The binder covers a long groove on a WxL domain-containing protein from Levilactobacillus brevis. The target's N-terminal segment forms one side of the groove and its C-terminal strand the other, with a patch of loops at one end.

Target sequence: MPNIDFGENSTPNTQSGRYLAATVDQPLQVTNPGLTSGWAVQLKSSGFTDQVGDSLRGAMLLLGTPAIMSPNTSNSSAPPTATQVSVAGSDSDQVIWSAPQNGGLGRWVATYALNTIQLTVPAGQVAGLYTATLTWQLDNAPQ

Starting design, an 82-residue minibinder: DDEKEFEKEMKKLEKILRRMKRKGGLAAFLDLENEEDMDEFLEIFEKMKKLKVSKREKRGLRKFIKENFSLNKTKTSTLKFN

The predicted pose of the binder on its target:
């Protein structure tokens, strides 16, 4: 699962901003040893906060559609699917990547192009270093 | 006998999973970092599926995998505003 760095950007004080990921250090990966129930990866963001705990209010993390492949080219199971998702700094989990029943067997990798990971931030923010904790959860038997 | 072989292979799975948890925590099924351990795990799992054991034992194996397959991993995202 990736760490995502948006790098250094001008502060959106008077106008909102849209920022692209500068680095994504690894792809998403799931290895299903043969469970036929399907699976899902959910993402939760803590939201972005600076070192004193002030929030980057209204920030939205956008994950576009990744490229999905199995490193095993002989894998004939139905591939998992991923949809574009928007994640706010809230307690809601978002299913970002899922496999149907009898699909997603073996190894699967989802790779995001940097320009498909974006952060939108409303105007009225303060300069600083902001950090969010991303929680990736693998469950079986989602739909 | 298949039941003895199944128990033997189950112990091997538990050992590998413990090793993987020590290396990368509970995210063993979410990351590529343990490819050799995961290959060994998959080989043993496939062997166990072929053994002629009761449906209860096969469901037990499935439950064991399921309990260790539901994992979370925390990562960071950063942004600096100048």
């Amino acid at each position: 699962m990736p760490n995502i760095d948006f790098g250094e950007n001008s502060t959106p004080n008077t106008q909102s901003g849209r920022y692209l990921a500068a680095t994504v250090d690894q792809p998403l990966q799931v290895t299903n040893p043969g469970l036929t129930s399907g699976w899902a990866v959910q993402l939760k963001s803590s939201g972005f906060t600076d070192q004193v705990g002030d929030s980057l209010r209204g920030a939205m993390l956008l994950l576009g559609t990744p490229a999905i492949m199995s490193p095993n080219t002989s894998n004939s199971s139905a591939p998992p699917t991923a949809t574009q998702v928007s994640v706010a700094g809230s307690d809601s989990d978002q299913v970002i990547w899922s496999a149907p029943q009898n699909g997603g067997l073996g190894r699967w990798v989802a790779t995001y192009a940097l320009n498909t990971i974006q952060l939108t931030v409303p105007a009225g923010q303060v300069a600083g270093l902001y950090t969010a904790t991303l929680t990736w959860q693998l469950d079986n038997a989602p739909q | 006998d298949d039941e003895k072989e199944f128990e033997k292979e189950m112990k091997k799975l538990e050992k590998i999973l413990r090793r993987m948890k020590r290396k990368g925590g509970l995210a063993a099924f979410l990351d590529l970092e343990n490819e050799e351990d995961m290959d060994e795990f998959l080989e043993i799992f496939e062997k166990m599926k072929k053994l002629k054991v009761s449906k209860r034992e096969k469901r037990g194996l499935r439950k064991f995998i399921k309990e260790n397959f539901s994992l979370n991993k925390t990562k960071t995202s950063t942004l600096k505003f100048n």

Binder residues 73 to 81 lie in the groove as a strand, making backbone hydrogen bonds with target residues between I4 and N9 on one side and between G128 and W136 on the other. The binder's helices and loops rest around target P33, L35 and R107. All structures and effects on binding described here come from computation, not experiment. Each step changes the best design so far, and its changes are carried forward only if the prediction improves.

Step 1 makes the changes L32→E and I65→L. Predicted affinity stays about the same. Binder L32 lies against target Q29 and hydrogen-bonds to it through the backbone, whereas glutamate only grazes target P27 and Q29. Leucine at 65 keeps the contact with target L35 and also reaches P33, a conservative exchange on a nonpolar patch.

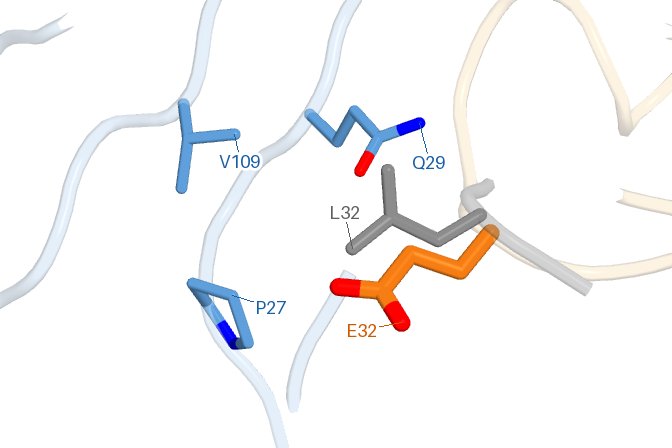
L32→E beside target P27, Q29 and V109, with the old side chain in gray, the new one in orange and target residues in blue. Only one of the repeated predictions is pictured each time, with dashes for its possible hydrogen bonds; the discussion ignores those that don't recur across predictions.

Step 2 combines L32→E with T78→K and K80→F. The modelled interface is about as good as before. The binder gives up T78's hydrogen bond to target D5 and K80's salt bridge to target E8, while the new ring lies against target E8, G128 and L129. Both strand positions keep their backbone pairing, which may matter more than their side chains.

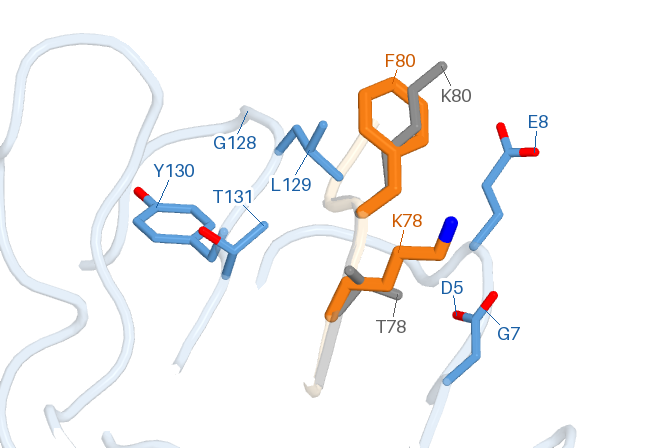
T78→K and K80→F near target D5, E8, G128 and L129.

Step 3 tries L42→W, S77→Y and F81→R. This variant is predicted to bind more weakly, and it cannot be placed reliably on the target. In the starting design, L42 touches target P33, S77 faces target I4, F48 and L134, and F81 sits among target Y19, L56, V121 and Y130. Tyrosine may be too bulky for its site, but no single change can be blamed.

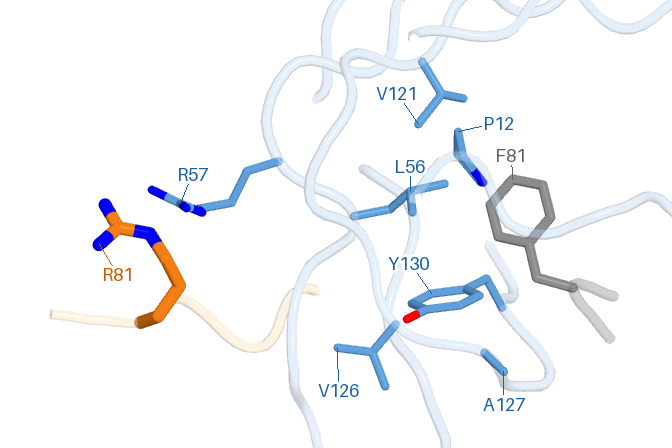
F81→R, overlaid on the earlier pose, near target P12, L56, V121 and Y130.

Step 4 brings F69→N, K75→L and N82→H. Predicted affinity falls. The variant has no dependable pose, so only the old contacts offer clues: F69 covers target P33, L35 and L138, K75 lies along target M1 and W136, and N82 hydrogen-bonds to target E8. Replacing a ring with a small polar group on a nonpolar patch is one plausible cost.

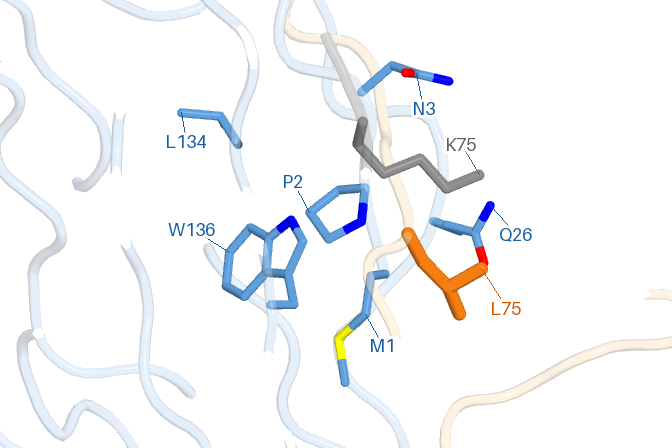
K75→L, overlaid on the earlier pose, near target M1, P2, N3 and W136.

In step 5 the changes are E35→M, F69→Y and F81→Q. The variant underperforms in silico, and its position on the target is uncertain. Methionine cannot reproduce E35's salt bridge with target R107, tyrosine adds a hydroxyl beside the loop patch, and glutamine replaces a well-surrounded ring. Their effects cannot be separated.

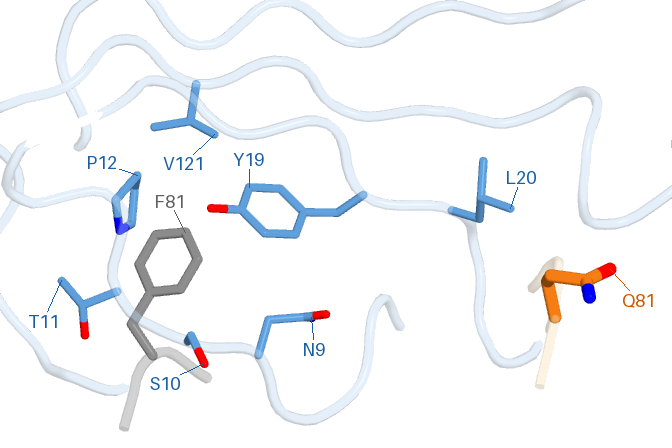
F81→Q, overlaid on the earlier pose, near target N9, T11, Y19 and V121.

Step 6 introduces D39→E, T78→K and F81→P. Predicted affinity decreases, and no trustworthy pose emerges. The original residues supply a salt bridge to target R107, a hydrogen bond to target D5 and backbone pairing with target G128, respectively. Proline lacks an amide hydrogen and fits poorly in strands, which makes it a reasonable but unproven suspect.

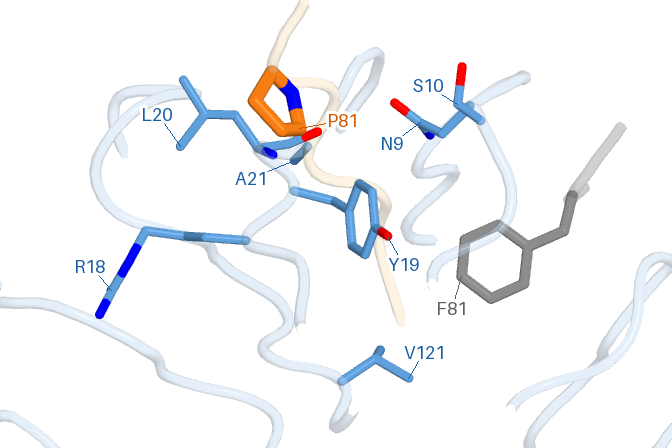
F81→P, overlaid on the earlier pose, near target N9, Y19 and V121.

Step 7, still working from the starting design, pairs L30→V with E33→P. The variant is predicted to bind about as tightly. Valine touches target M1 and L138 just as leucine does, suggesting that a smaller nonpolar group suffices. Binder E33 has no lasting contact to lose, and proline merely brushes target T31.

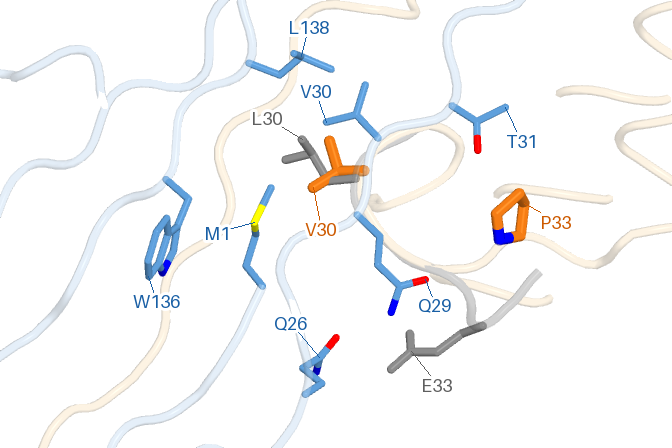
L30→V and E33→P near target M1, T31 and L138.

With D31→I and L32→K, step 8 leaves predicted affinity essentially level. Both positions come away from the target, losing hydrogen bonds to its M1 and Q29. The pose shifts, and binder A28 takes over F29's backbone bond with target T31, while F29 moves against target M1 and V30. The loop seems able to compensate by rearranging.

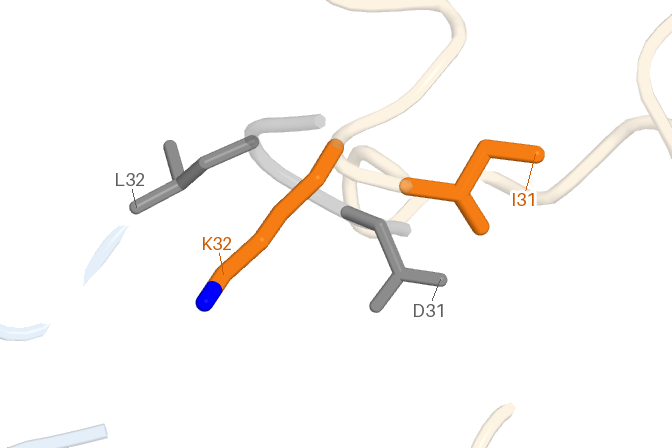
D31→I and L32→K, with the old binder overlaid on the new pose and no target residue close enough to draw.

Step 9 tests L32→I, F69→Y and S77→L. The modelled interface neither improves nor deteriorates appreciably. Leucine at 77 loses serine's hydrogen bond to the backbone of target I4 but still contacts target I4, F48 and L134, suitable neighbours for a nonpolar group. Binder I32 leans on target P27, and Y69 on target P33, L138 and N140. Binder T76 loses its hydrogen bonding to target N3, so gains and losses may cancel.

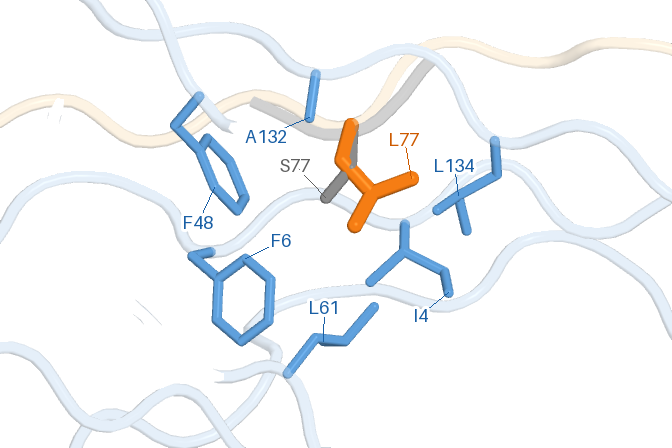
S77→L among target I4, F6, F48, L61 and L134.

Step 10 makes K66→G and K80→R. Predicted affinity hardly moves. Glycine meets target N140 through a backbone hydrogen bond in place of lysine's packing. Arginine preserves the strand pairing and touches target E8 and L129 without forming the salt bridge. As in step 2, that ion pair appears dispensable.

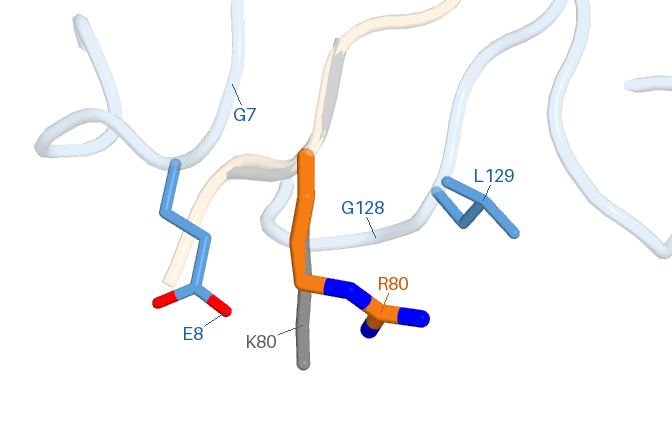
K80→R beside target G7, E8, G128 and L129.

Step 11 consists of F41→K, E46→T and K75→W. The modelled interface deteriorates, with no reliable placement of the binder. Beforehand, F41 rests on target P33, K75 lies by target M1 and W136, and E46 has no persistent contact. A charge beside the proline or a crowded tryptophan could be responsible, but the contacts cannot decide.

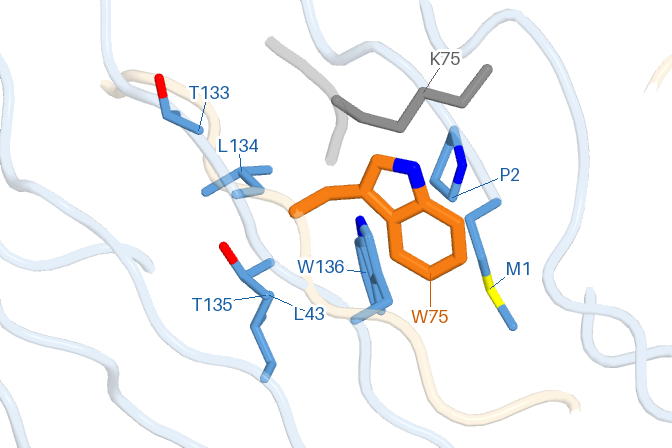
K75→W, overlaid on the earlier pose, near target M1, P2 and W136.

Step 12 applies L32→M, L42→G and K75→F. The variant roughly matches the best design so far in silico. Methionine stays against target Q29, glycine loses target P33, and phenylalanine touches target M1. Part of the strand slides: binder F75 pairs with target W136 instead of L134, and binder K73 with target L138 instead of W136. The groove apparently accepts more than one register, or alignment of paired residues.

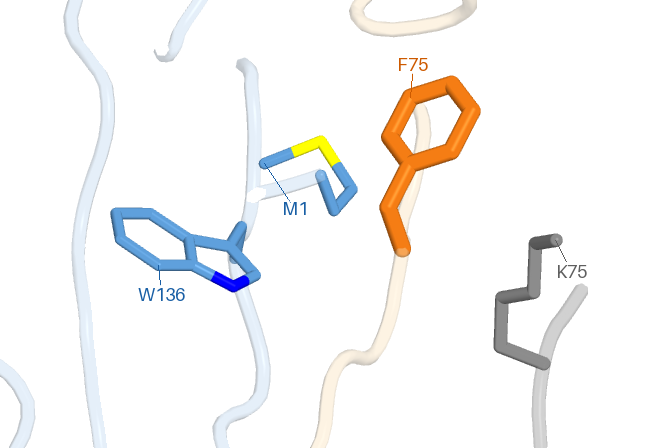
K75→F near target M1 and W136, with the old binder overlaid on the new pose.

Step 13 joins L30→Y to L42→M. Predicted affinity is little changed. Tyrosine keeps the packing on target M1 and L138 and adds hydrogen bonds to their backbones, while methionine reaches target T31 as well as P33. Losses elsewhere, including binder F29's backbone bond with target T31, may offset these additions.

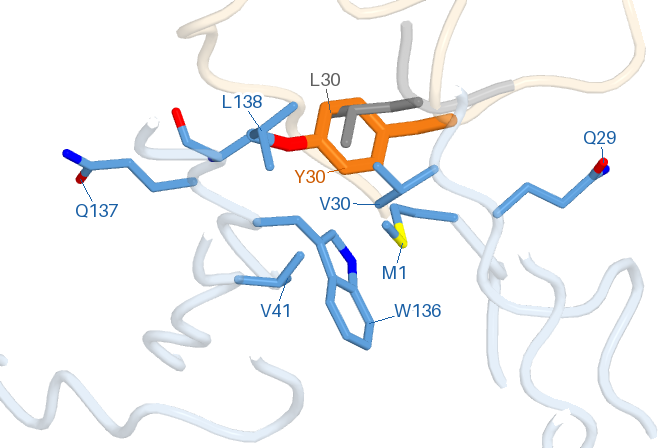
L30→Y near target M1, W136 and L138.

After E35→S and F41→M in step 14, the modelled interface holds steady. Neither new side chain maintains contact with the target, so E35's salt bridge to target R107 and F41's packing on target P33 both disappear. Neither seems essential in this pose, perhaps because other binder residues touch the same partners.

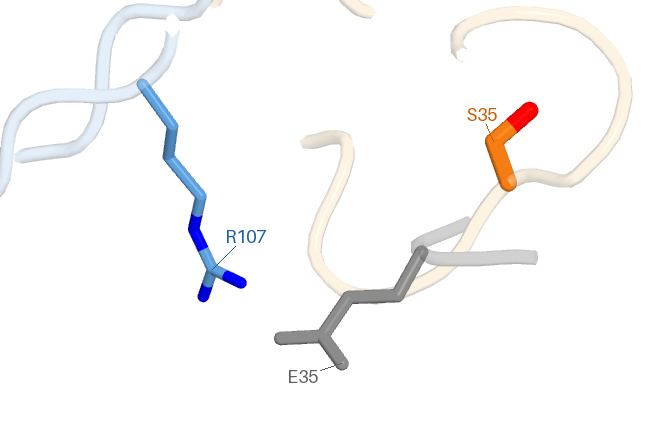
E35→S beside target R107.

Step 15 tries I65→V with F69→Y. Predicted binding remains about the same, and the starting design is still the best so far. Valine retains the contact with target L35, and tyrosine covers much the same patch as phenylalanine, including target P33, L35 and L138. Each change probably preserves enough of the original shape and nonpolar surface.

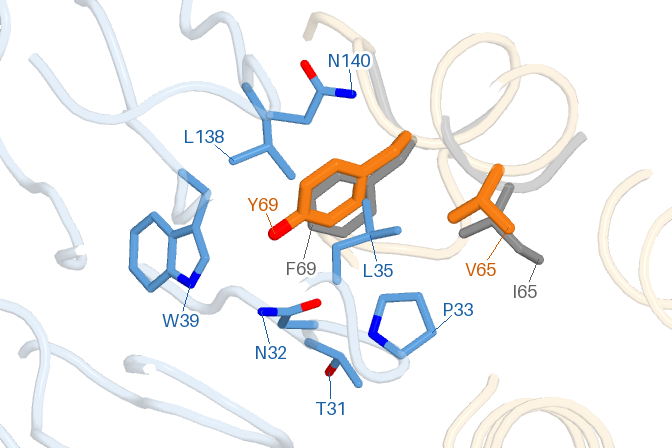
I65→V and F69→Y near target P33, L35, L138 and N140.

Step 16 combines K73→Q, T74→Q and F81→R. Predicted affinity rises sharply, and this becomes the best design so far. The strand moves along the groove by two residues. Binder Q73 takes over L71's backbone pairing with target L138, and Q74 hydrogen-bonds to target Q137 while still touching T135. Binder R81 pairs with target Y130 instead of G128 and lies against target F6 and L119.

Glutamine's amide suits a polar partner, and arginine's long hydrocarbon stem can pack against nonpolar groups. Still, the credit belongs to the three changes together. F81→R also appears in the weaker prediction of step 3, and a partial slide brings no gain in step 12, so the benefit probably depends on how side chains and register fit each other.

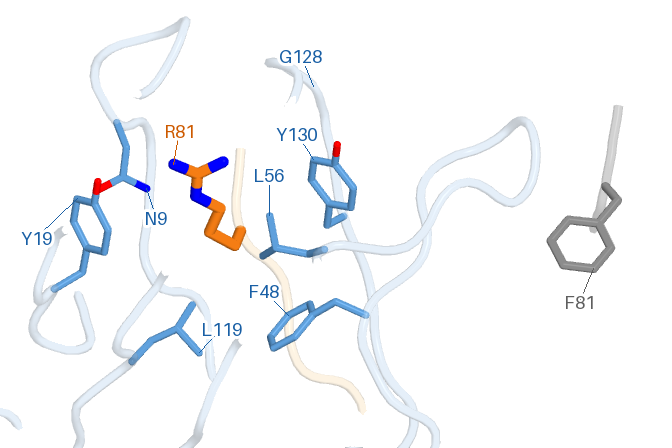
F81→R near target Y19, F48, L119 and Y130, with the old binder overlaid on the new pose.

Step 17 adds L26→P and F41→Y to that design. The variant is predicted to bind more tightly, and both changes are carried forward. Tyrosine keeps the ring against target P33 and adds a hydrogen bond to that residue's backbone, which phenylalanine's side chain cannot make. Binder N72 also switches its hydrogen bond from target Q137 to D139. The hydroxyl is an attractive explanation, although P26, which has no steady target contact, could help by stiffening its loop.

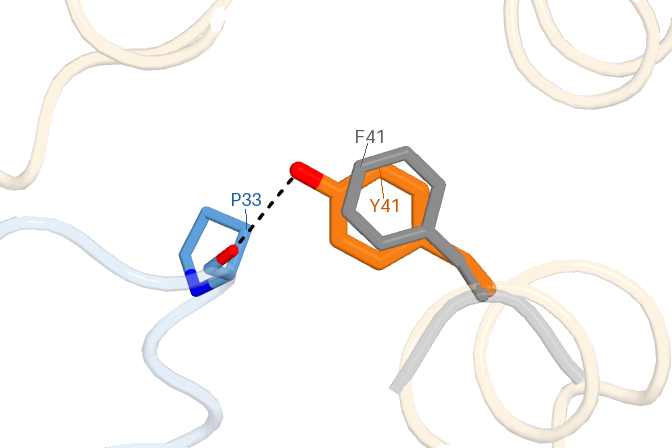
F41→Y beside target P33.

Step 18 makes M48→R and Q73→K. Predicted affinity falls steeply, no dependable pose remains, and both changes are dropped. The contacts explain little: binder M48 has no lasting contact with the target, and Q73 bonds to target Q137 and L138 through its backbone. Restoring lysine might disfavor the new register, though K73 does pair with target L138 in step 12. Alternatively, arginine might disturb the binder's own helical packing.

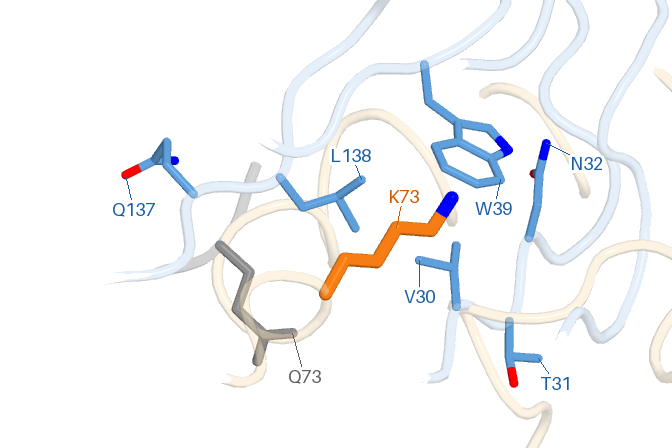
Q73→K, overlaid on the earlier pose, near target W39, Q137 and L138.

Step 19 pairs L42→F with L79→V. The variant underperforms the best design so far in silico and is set aside. In the shifted register, binder L79 sits among target I4, F48, L61, A132 and L134. Valine keeps the backbone pairing and touches target F6 but no longer packs against L61 or A132, so it may be too short for this pocket. Meanwhile, F42 trades target R107 for T31 and P33, and binder F45 loses target G34, so either change could carry the cost.

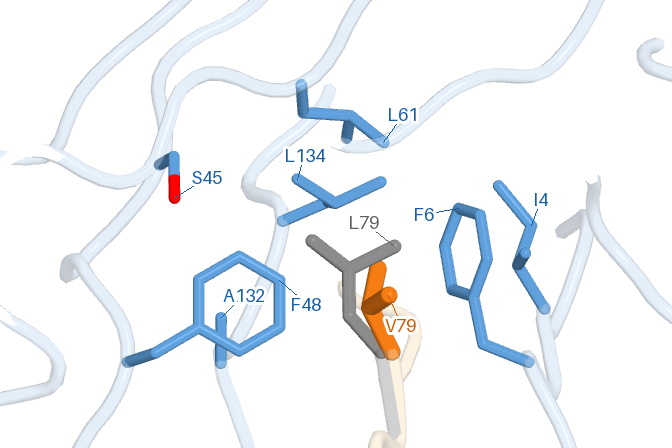
L79→V among target I4, F6, F48, L61, A132 and L134.

The best design overall is the one from step 17. It carries L26→P, F41→Y, K73→Q, T74→Q and F81→R, has a confidently modelled interface, and is predicted to bind far more tightly than the starting design.

Final sequence: DDEKEFEKEMKKLEKILRRMKRKGGPAAFLDLENEEDMDEYLEIFEKMKKLKVSKREKRGLRKFIKENFSLNQQKTSTLKRN

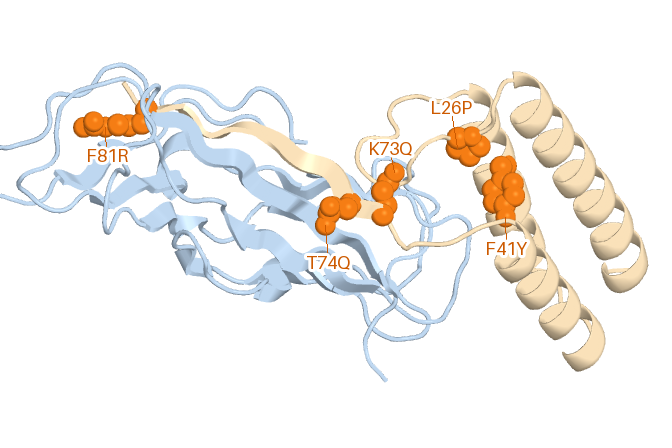
The whole final complex, with the target in pale blue, the binder in pale orange and side chains that differ from the start as orange spheres.

The predictions favor a binder whose strand pairs with both sides of the groove. In the favored register, binder positions 73, 75, 77, 79 and 81 pair with target L138, W136, L134, A132 and Y130, while positions 78, 80 and 82 bond to the target's N-terminal segment. The preferred side chains are glutamines at 73 and 74 with arginine at 81, supported as a set, and a nonpolar residue with leucine's reach at 79, facing target F48 and L61.

At the loop patch, the predictions favor nonpolar cover for target P33, G34 and L35 from binder F29, F45, I65, F69 and L71, along with a tyrosine at 41 that both packs and hydrogen-bonds. Binder L30 adds packing on target M1 and L138, and D39 retains a salt bridge with target R107. In the starting design, binder positions 30 to 33, 35, 66 and 80 accept substitutions with little predicted gain or loss.

The changes to be wary of are proline or very bulky rings within the strand, a shorter side chain at 79, a small polar residue at 69, positive charge at 41 or 48, and a return to lysine at 73. Each occurs alongside other changes in a weaker prediction, so these cautions are inferences. Because the strand can slide, any of its side chains is best judged against the site it occupies in the current model.